Client: Which surface of the target does this binder cover?

Consultant: The target is an RNA ligase/cyclic nucleotide phosphodiesterase family protein from [Myrmecia] bisecta. The binder, an 89-residue helical minibinder, covers a charged patch, a loop rich in hydrophobic side chains, and a neighbouring stretch of strands. The structures and binding effects, however plausible, are computed rather than measured.

Client: Here is the target: MPTYSLWLQPSGRCAAVLQEEIDRLSKEYGGPSFTPHVTLLGGFEAAEEREVLDKTMQLSQQLQPYTLHLEEVQAGTLYFQCVYVLVRQDAAVIEAWRQACAAFSMPHGGQSYMPHLSLLYSDVDERIRRSVVDLASHRLHGAGVGTDAELSEFSASALHLWETPEDKGVASWRLIRSVPLQAAAV

And the starting binder: SEEEARRKVEEMARQILTIDSYFKSRIAASGEEGFTDSQRKAIEAFRALKEKNLEIIEEAKKSGDYKEFREAREKFNEFQRKKLAQFFF

Structure prediction before any mutation:
Amino acid sequence: MPTYSLWLQPSGRCAAVLQEEIDRLSKEYGGPSFTPHVTLLGGFEAAEEREVLDKTMQLSQQLQPYTLHLEEVQAGTLYFQCVYVLVRQDAAVIEAWRQACAAFSMPHGGQSYMPHLSLLYSDVDERIRRSVVDLASHRLHGAGVGTDAELSEFSASALHLWETPEDKGVASWRLIRSVPLQAAAV
Amino acid sequence: SEEEARRKVEEMARQILTIDSYFKSRIAASGEEGFTDSQRKAIEAFRALKEKNLEIIEEAKKSGDYKEFREAREKFNEFQRKKLAQFFF
Repeated sequence: MPTYSLWLQPSGRCAAVLQEEIDRLSKEYGGPSFTPHVTLLGGFEAAEEREVLDKTMQLSQQLQPYTLHLEEVQAGTLYFQCVYVLVRQDAAVIEAWRQACAAFSMPHGGQSYMPHLSLLYSDVDERIRRSVVDLASHRLHGAGVGTDAELSEFSASALHLWETPEDKGVASWRLIRSVPLQAAAV
Repeated sequence: SEEEARRKVEEMARQILTIDSYFKSRIAASGEEGFTDSQRKAIEAFRALKEKNLEIIEEAKKSGDYKEFREAREKFNEFQRKKLAQFFF
């Protein structure tokens, strides 16, 4: 059954800086390159792409644009949470996630959403992951992340629907549609 | 090296415990009805691999023979990439 993900993506200089770091780490440590993103909903199945697109469009009408604030680089223990930039858990960020879960009839328990922007997917060991954290932190800070507001946050202004097959690797992931968020009626 | 193999054994044990703790917390918060059928199937597969791999880890520590551990580690890494991605993106 096809697998999809909903992503929030930076644009402009913020996207360029983050993409450069992702690509650089891919070359240095051997993991795949990918588009910079924060996952809103990940790895969900549906039989029909049209169903997923319709739900994405409906959700886009329920959400107002909001801000994603980039924080420190951190290491995890898992392939898909290897080295990443933490995202501040603002009320708007958590609420968007709850609404996305409801729109797709997916479980939510507030404790399970950890918004982040991955820099590296890899099986490298803990010593290497710590070195990557230090290196990526230094390079992103040097580029202005954490000091220049334009590079330290981005607007979630569209939902980006991707096909993300679990069994075909990161290189198989493809964008289906970007759907702008609608300004809420006040 | 043997020191490197021992470090990888400990890291895989930590990965298993991290994933297990995550699923237990999710089930405590939302119940098993909070998962799709595909998610429940992946969790069941993980539980079987957890039991098998913890035994392999203990045998490697005890015997100092890491041959079976290395094979199990590669399969577990592939399992994480292919079956658990939906939980940890």

The first round is R14->Q/Q39->K/R73->G. Binder R14 forms a salt bridge with target E126, Q39 has no lasting contact, and R73 grazes target D123. Does this reduce the binder's hold?

Consultant: Yes, the predicted hold is greatly reduced, so the starting design remains the baseline, the best so far, on which each round builds. No reliable bound structure emerges. Neutral glutamine cannot keep the salt bridge, and glycine may loosen the third helix, but their effects cannot be separated.

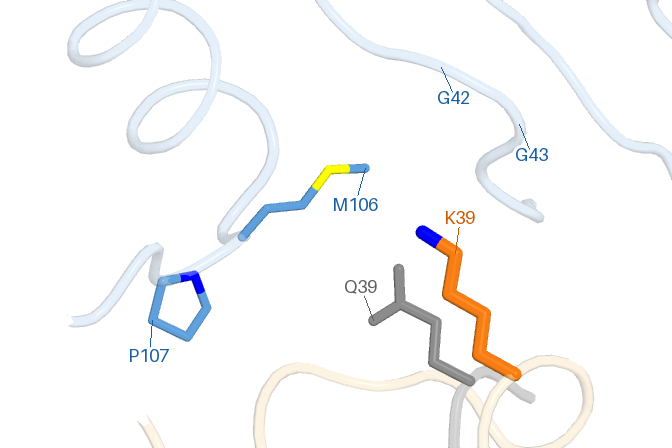
Binder Q39->K near target G42, G43, M106 and P107, with the old side chain gray, the new one orange and target residues blue. Each close-up shows one of several predicted models, with close polar atoms joined by dashes; the text goes by what most predictions agree on, which may be fewer bonds.

Client: R14->T/Q80->R/K82->H changes the same arginine, plus Q80, which brushes target L78, Y79 and F80, and K82, which brushes target E166 and D167. Does the binder attach better?

Consultant: No, it is predicted to attach far less well, and its placement is uncertain. Both rounds remove binder R14, which suggests its salt bridge matters, though neither isolates it.

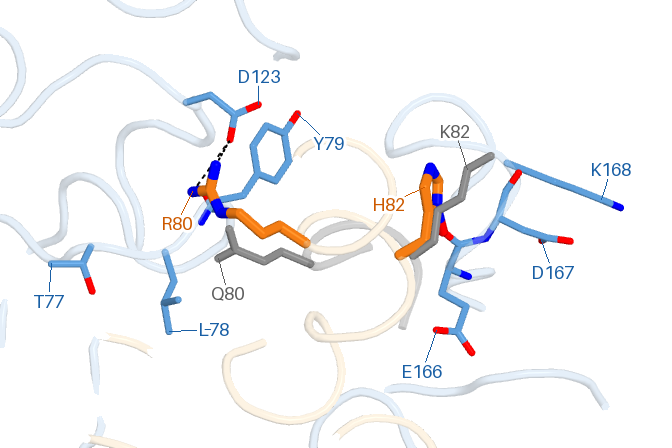
Binder Q80->R/K82->H near target L78, Y79, E166 and D167.

Client: Binder I19 rests against target L78. Tell me whether I19->W/K82->N, which also replaces that lightly touching lysine, affects binding.

Consultant: It seems to: predicted binding weakens. There is no dependable structure to inspect, but tryptophan may be too bulky for the space beside target L78.

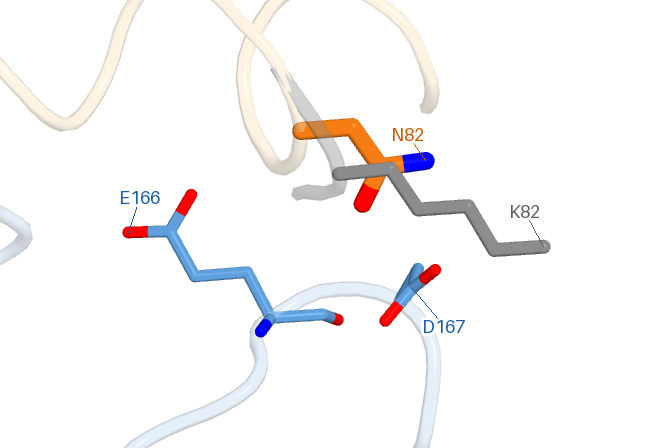
Binder K82->N near target E166 and D167.

Client: In F35->Y/K83->Y/Q86->A, binder F35 has no regular partner, K83 grazes target E166, and Q86 lies against target G43 and hydrogen-bonds to E166. Is the target bound more firmly than by the baseline?

Consultant: No, about as firmly in the predictions, so the baseline stays. Binder A86 loses the hydrogen bond, while binder T36 gains contact with target E45 and binder Q80 bonds to the backbone of target Y79. Gains may offset losses.

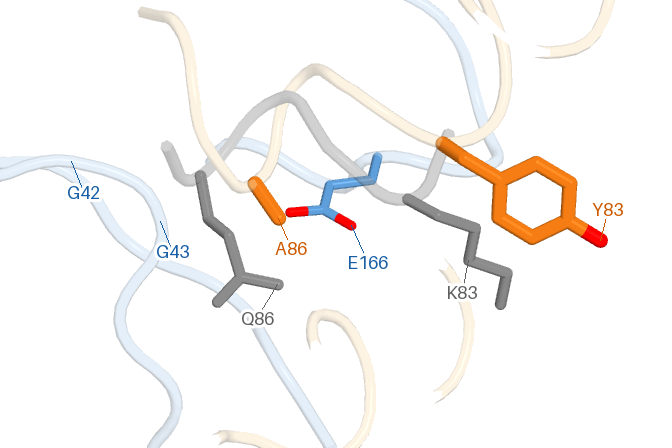
Binder K83->Y/Q86->A near target G42, G43 and E166.

Client: Binder A29 skims target Q111, and binder S38 hydrogen-bonds to target E45. Does A29->N/S38->A reduce the hold?

Consultant: No, the computed hold is essentially unaffected, and the pair is not kept. N29 still skims target Q111, and A38 only brushes E45, so the serine's hydrogen bond looks dispensable.

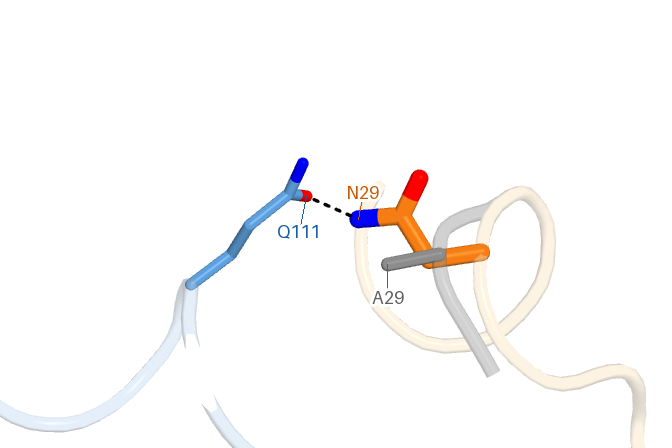
Binder A29->N near target Q111.

Client: K82->D/K83->R replaces two lysines, both just reaching target E166 and the first also D167. Does the binder attach better afterwards?

Consultant: Yes, it is predicted to attach far better, and this becomes the baseline. The new side chains touch the target just as lightly, so their contacts don't explain it. Elsewhere, binder Q39 and Q80 bond to the backbones of target G43 and Y79, and binder T36 meets target E45, while some other contacts lapse. The binder may settle differently, but neither substitution alone can take the credit.

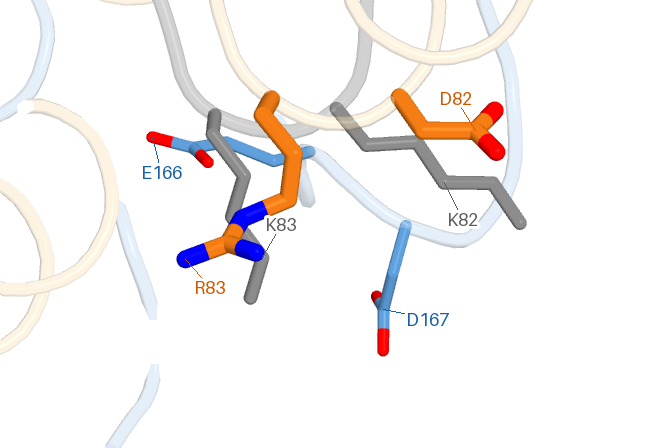
Binder K82->D/K83->R near target E166 and D167.

Client: Binder E11 lies against target D125, bonds to the E126 backbone and forms a salt bridge with R129. Binder R81 lies on target Y79 and pairs with D123. Tell me whether E11->D/R81->Q affects binding.

Consultant: It seems to: modelled binding weakens sharply. The shorter D11 keeps its salt bridge, but loses the backbone bond and brings negative charge close to target E126. Binder Q81 still meets target Y79 but cannot form the D123 salt bridge. Either change could be costly.

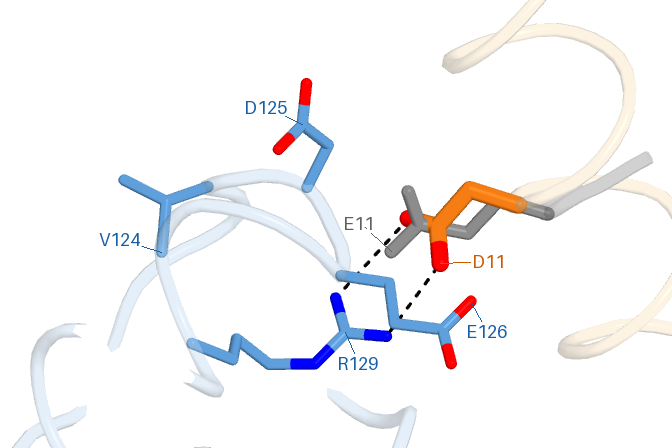
Binder E11->D near target D125, E126 and R129.

Client: Next is R26->M/A29->Y/R73->I. Binder R26 has no stable contact, A29 now sits against target G109, and R73 grazes target D123. Is the target bound more firmly?

Consultant: No, much less firmly, by prediction. Y29 spreads over target H108, G109 and G110, M26 brushes that loop, and I73 has no lasting partner. Extra contact evidently need not help. Binder T36 and Q39 lose their recently gained contacts, perhaps because the tyrosine shifts the binder, though new bonds elsewhere leave the cause unclear.

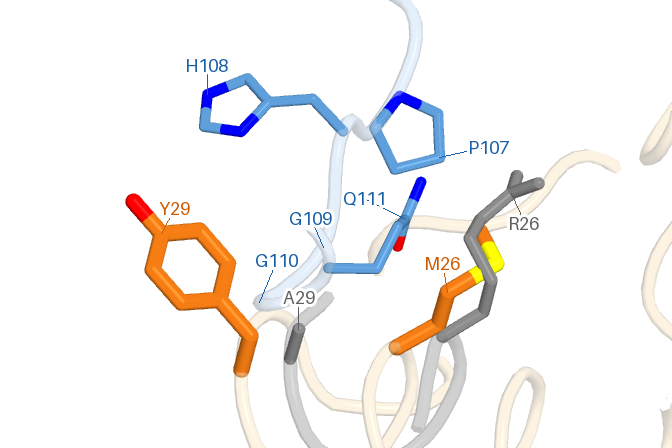
Binder R26->M/A29->Y near target H108, G109, G110 and Q111.

Client: Binder S30 rests on target P107. Binder F88 nestles against target L78 and Q81, also bonding to Q81 through its backbone. Does S30->H/F88->K reduce the hold?

Consultant: Yes, the expected hold drops greatly, with no trustworthy placement. Putting a charged lysine where an aromatic ring covered a leucine is a likely cause, although the histidine may contribute.

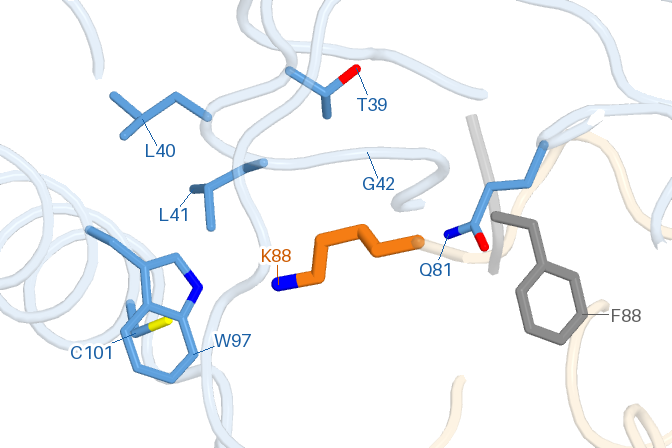
Binder F88->K near target T39, L41, Q81 and W97.

Client: A29->L/T36->Y/R81->M changes the residues touching target G109, target E45, and target Y79 and D123, respectively. Does the binder attach better?

Consultant: No, it is computed to attach far less well, and no convincing complex forms. The salt bridge to target D123 is again impossible, and two larger side chains may crowd the interface.

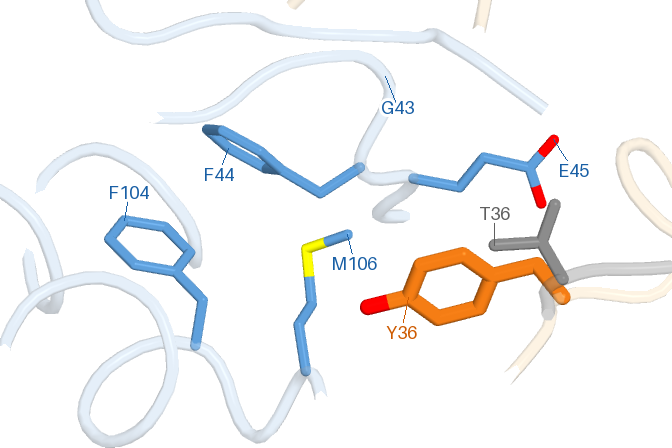
Binder T36->Y, laid onto the baseline's pose, near target G43, F44, E45 and M106.

Client: Binder T36 leans on target E45, while binder D37 has no consistent contact. Tell me whether T36->S/D37->G affects binding.

Consultant: It seems to: predicted binding improves, and both substitutions join the baseline. S36 keeps the contact with target E45, and G37 just reaches it. Removing a negative charge near that glutamate may help, as may a more flexible entry into the binder's second helix.

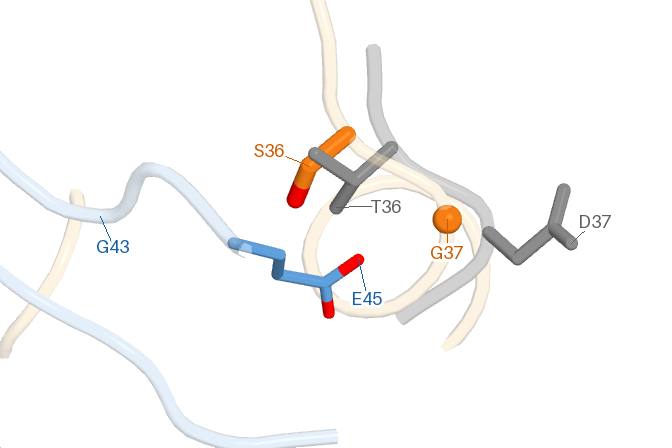
Binder T36->S/D37->G near target G43 and E45.

Client: E11->R/A29->G replaces the glutamate paired with target R129 and the alanine against target G109. Is the target bound more firmly than by the baseline?

Consultant: No, less firmly in the model. R11 bonds to the backbone of target V124 but puts positive charge beside R129, and G29 hardly reaches target G109. Turning attraction into repulsion probably contributes.

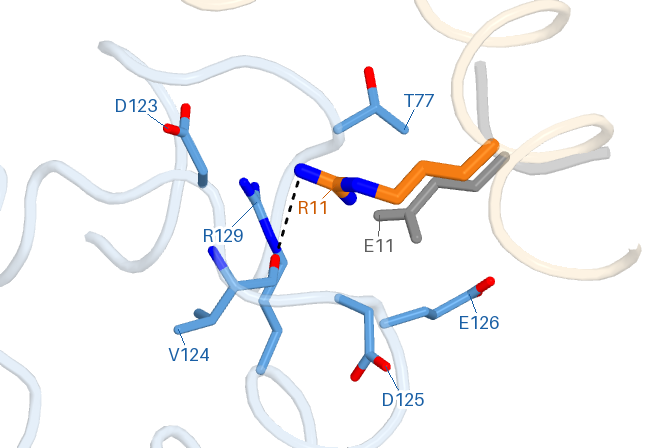
Binder E11->R near target V124, D125, E126 and R129.

Client: Binder R7 sits near the like charge of target R127, and binder E11 engages target D125, E126 and R129. Does R7->V/E11->V reduce the hold?

Consultant: Yes, the predicted hold is much reduced, and the binder has no clear position. Any relief from repulsion is probably outweighed by losing the glutamate's bonds, and valine also suits helices poorly.

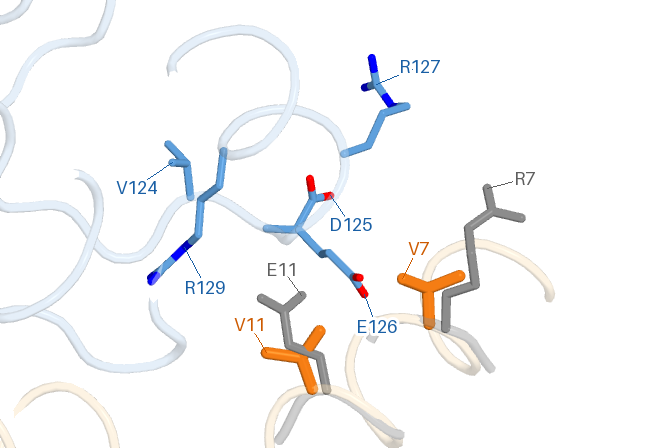
Binder R7->V/E11->V near target D125, E126, R127 and R129.

Client: Binder L84 grazes target F80. Binder F88 covers target L78 and Q81, with its backbone now bonding to H116 too. After L84->I/F88->L, does the binder attach better?

Consultant: No, it is expected to attach far less well, without a reliable structure. Both substitutions stay hydrophobic, so shape seems to matter: leucine may not fill the ring's space, or isoleucine's branching may disturb the helix.

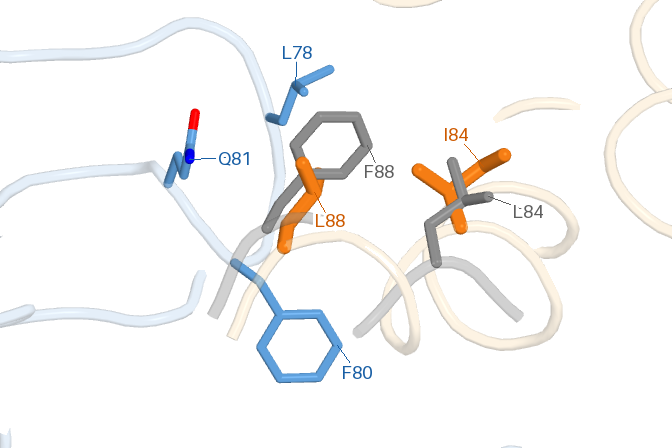
Binder L84->I/F88->L near target L78, F80 and Q81.

Client: Binder N77 rests against target D123, and binder E11 still pairs with target R129. Tell me whether E11->R/N77->S affects binding.

Consultant: It seems to: computed binding weakens greatly. S77 hydrogen-bonds to target D123, and R11 to the backbones of target D123 and V124, but the arginine again faces R129. The added bonds apparently cannot make up for the reversed charge and packing lost elsewhere.

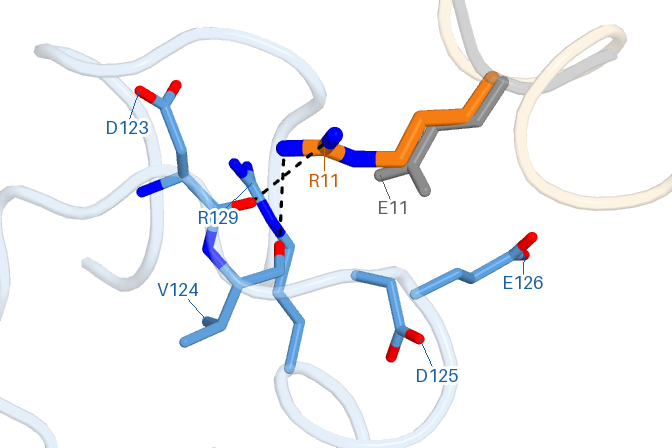
Binder E11->R near target D123, V124 and R129.

Client: In S30->N/S38->V/F89->M, binder S30 touches target P107 and H108, S38 bonds to target E45 and E166, and F89 sits among target S5, T39, F80, T164 and W173. Is the target bound more firmly?

Consultant: Yes, more firmly by prediction, and all three enter the baseline. N30 bonds to the backbone of target G109. V38 keeps its packing and backbone bond with target E45 but loses E166. M89 fits against target W7, T39, T164 and W173, its backbone bonding to T39 and H116. The asparagine's reach or the methionine's flexibility could explain the gain.

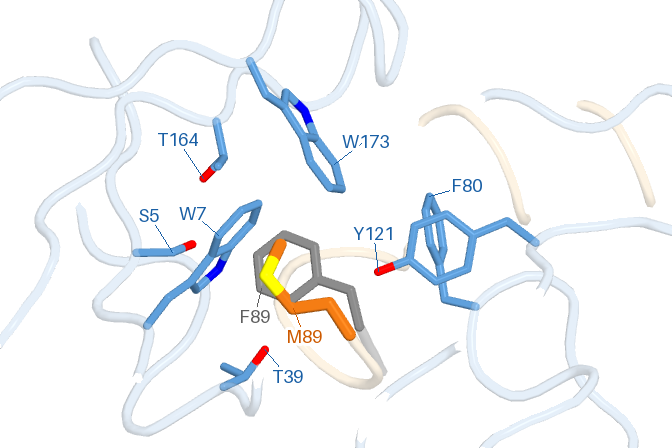
Binder F89->M near target W7, T39, T164 and W173.

Client: Binder N30 now touches target P107 and bonds to G109, while binder Q80 lies on target Y79 and bonds to its backbone. Does N30->T/Q80->F reduce the hold?

Consultant: Yes, the modelled hold falls steeply, leaving no credible placement. Phenylalanine cannot make the glutamine's hydrogen bond, and threonine may be too short for the asparagine's, so two links to the target's backbone may go together.

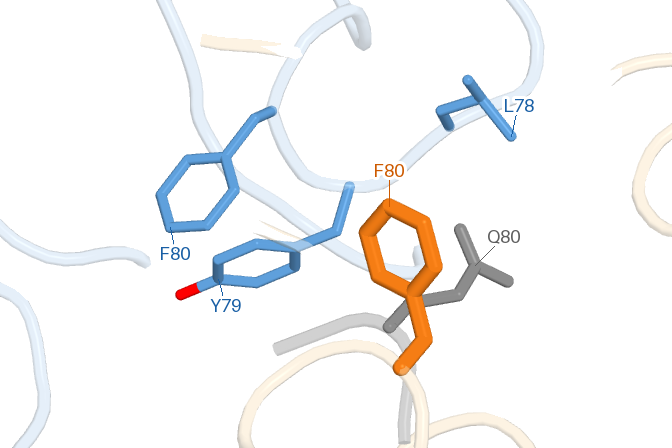
Binder Q80->F near target L78, Y79 and F80.

Client: Which design comes out best overall?

Consultant: The one carrying S30->N/T36->S/D37->G/S38->V/K82->D/K83->R/F89->M, predicted to bind far better than the start and with a confidently modelled interface.

Its sequence: SEEEARRKVEEMARQILTIDSYFKSRIAANGEEGFSGVQRKAIEAFRALKEKNLEIIEEAKKSGDYKEFREAREKFNEFQRDRLAQFFM

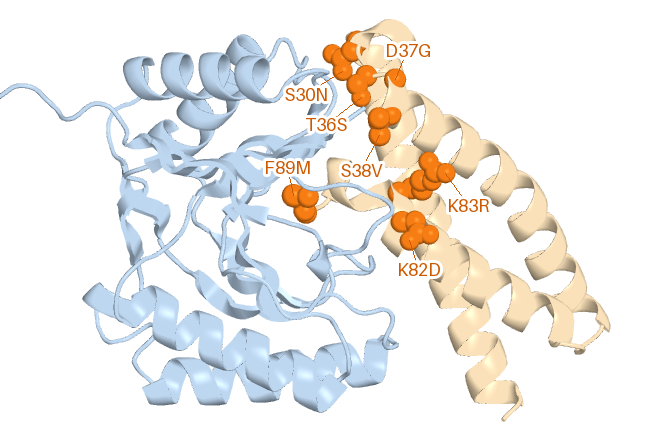
The final complex, with the target pale blue, the binder pale orange and side chains that differ from the start as orange spheres.

Client: What does this target want from a binder?

Consultant: The substitutions came in groups, so lessons about single positions are inferences. At the charged patch, the predictions favor complementary charges on long side chains: binder E11 for target R129, binder R14 for target E126, and binder R81 for target D123. They favor well-fitted hydrophobic groups, with binder I19 and an aromatic F88 against target L78, and binder M89 by target W7 and W173.

They also favor amides at binder 30 and 80 to bond with the target's backbone, and small, uncharged residues at binder 36 and 37 beside target E45. Binder D82 and R83 are favored as a pair, for unclear reasons. They argue against shortening, neutralizing or reversing the salt-bridging side chains, replacing the ring at binder 88, and adding bulk at binder 19, 29 or 36.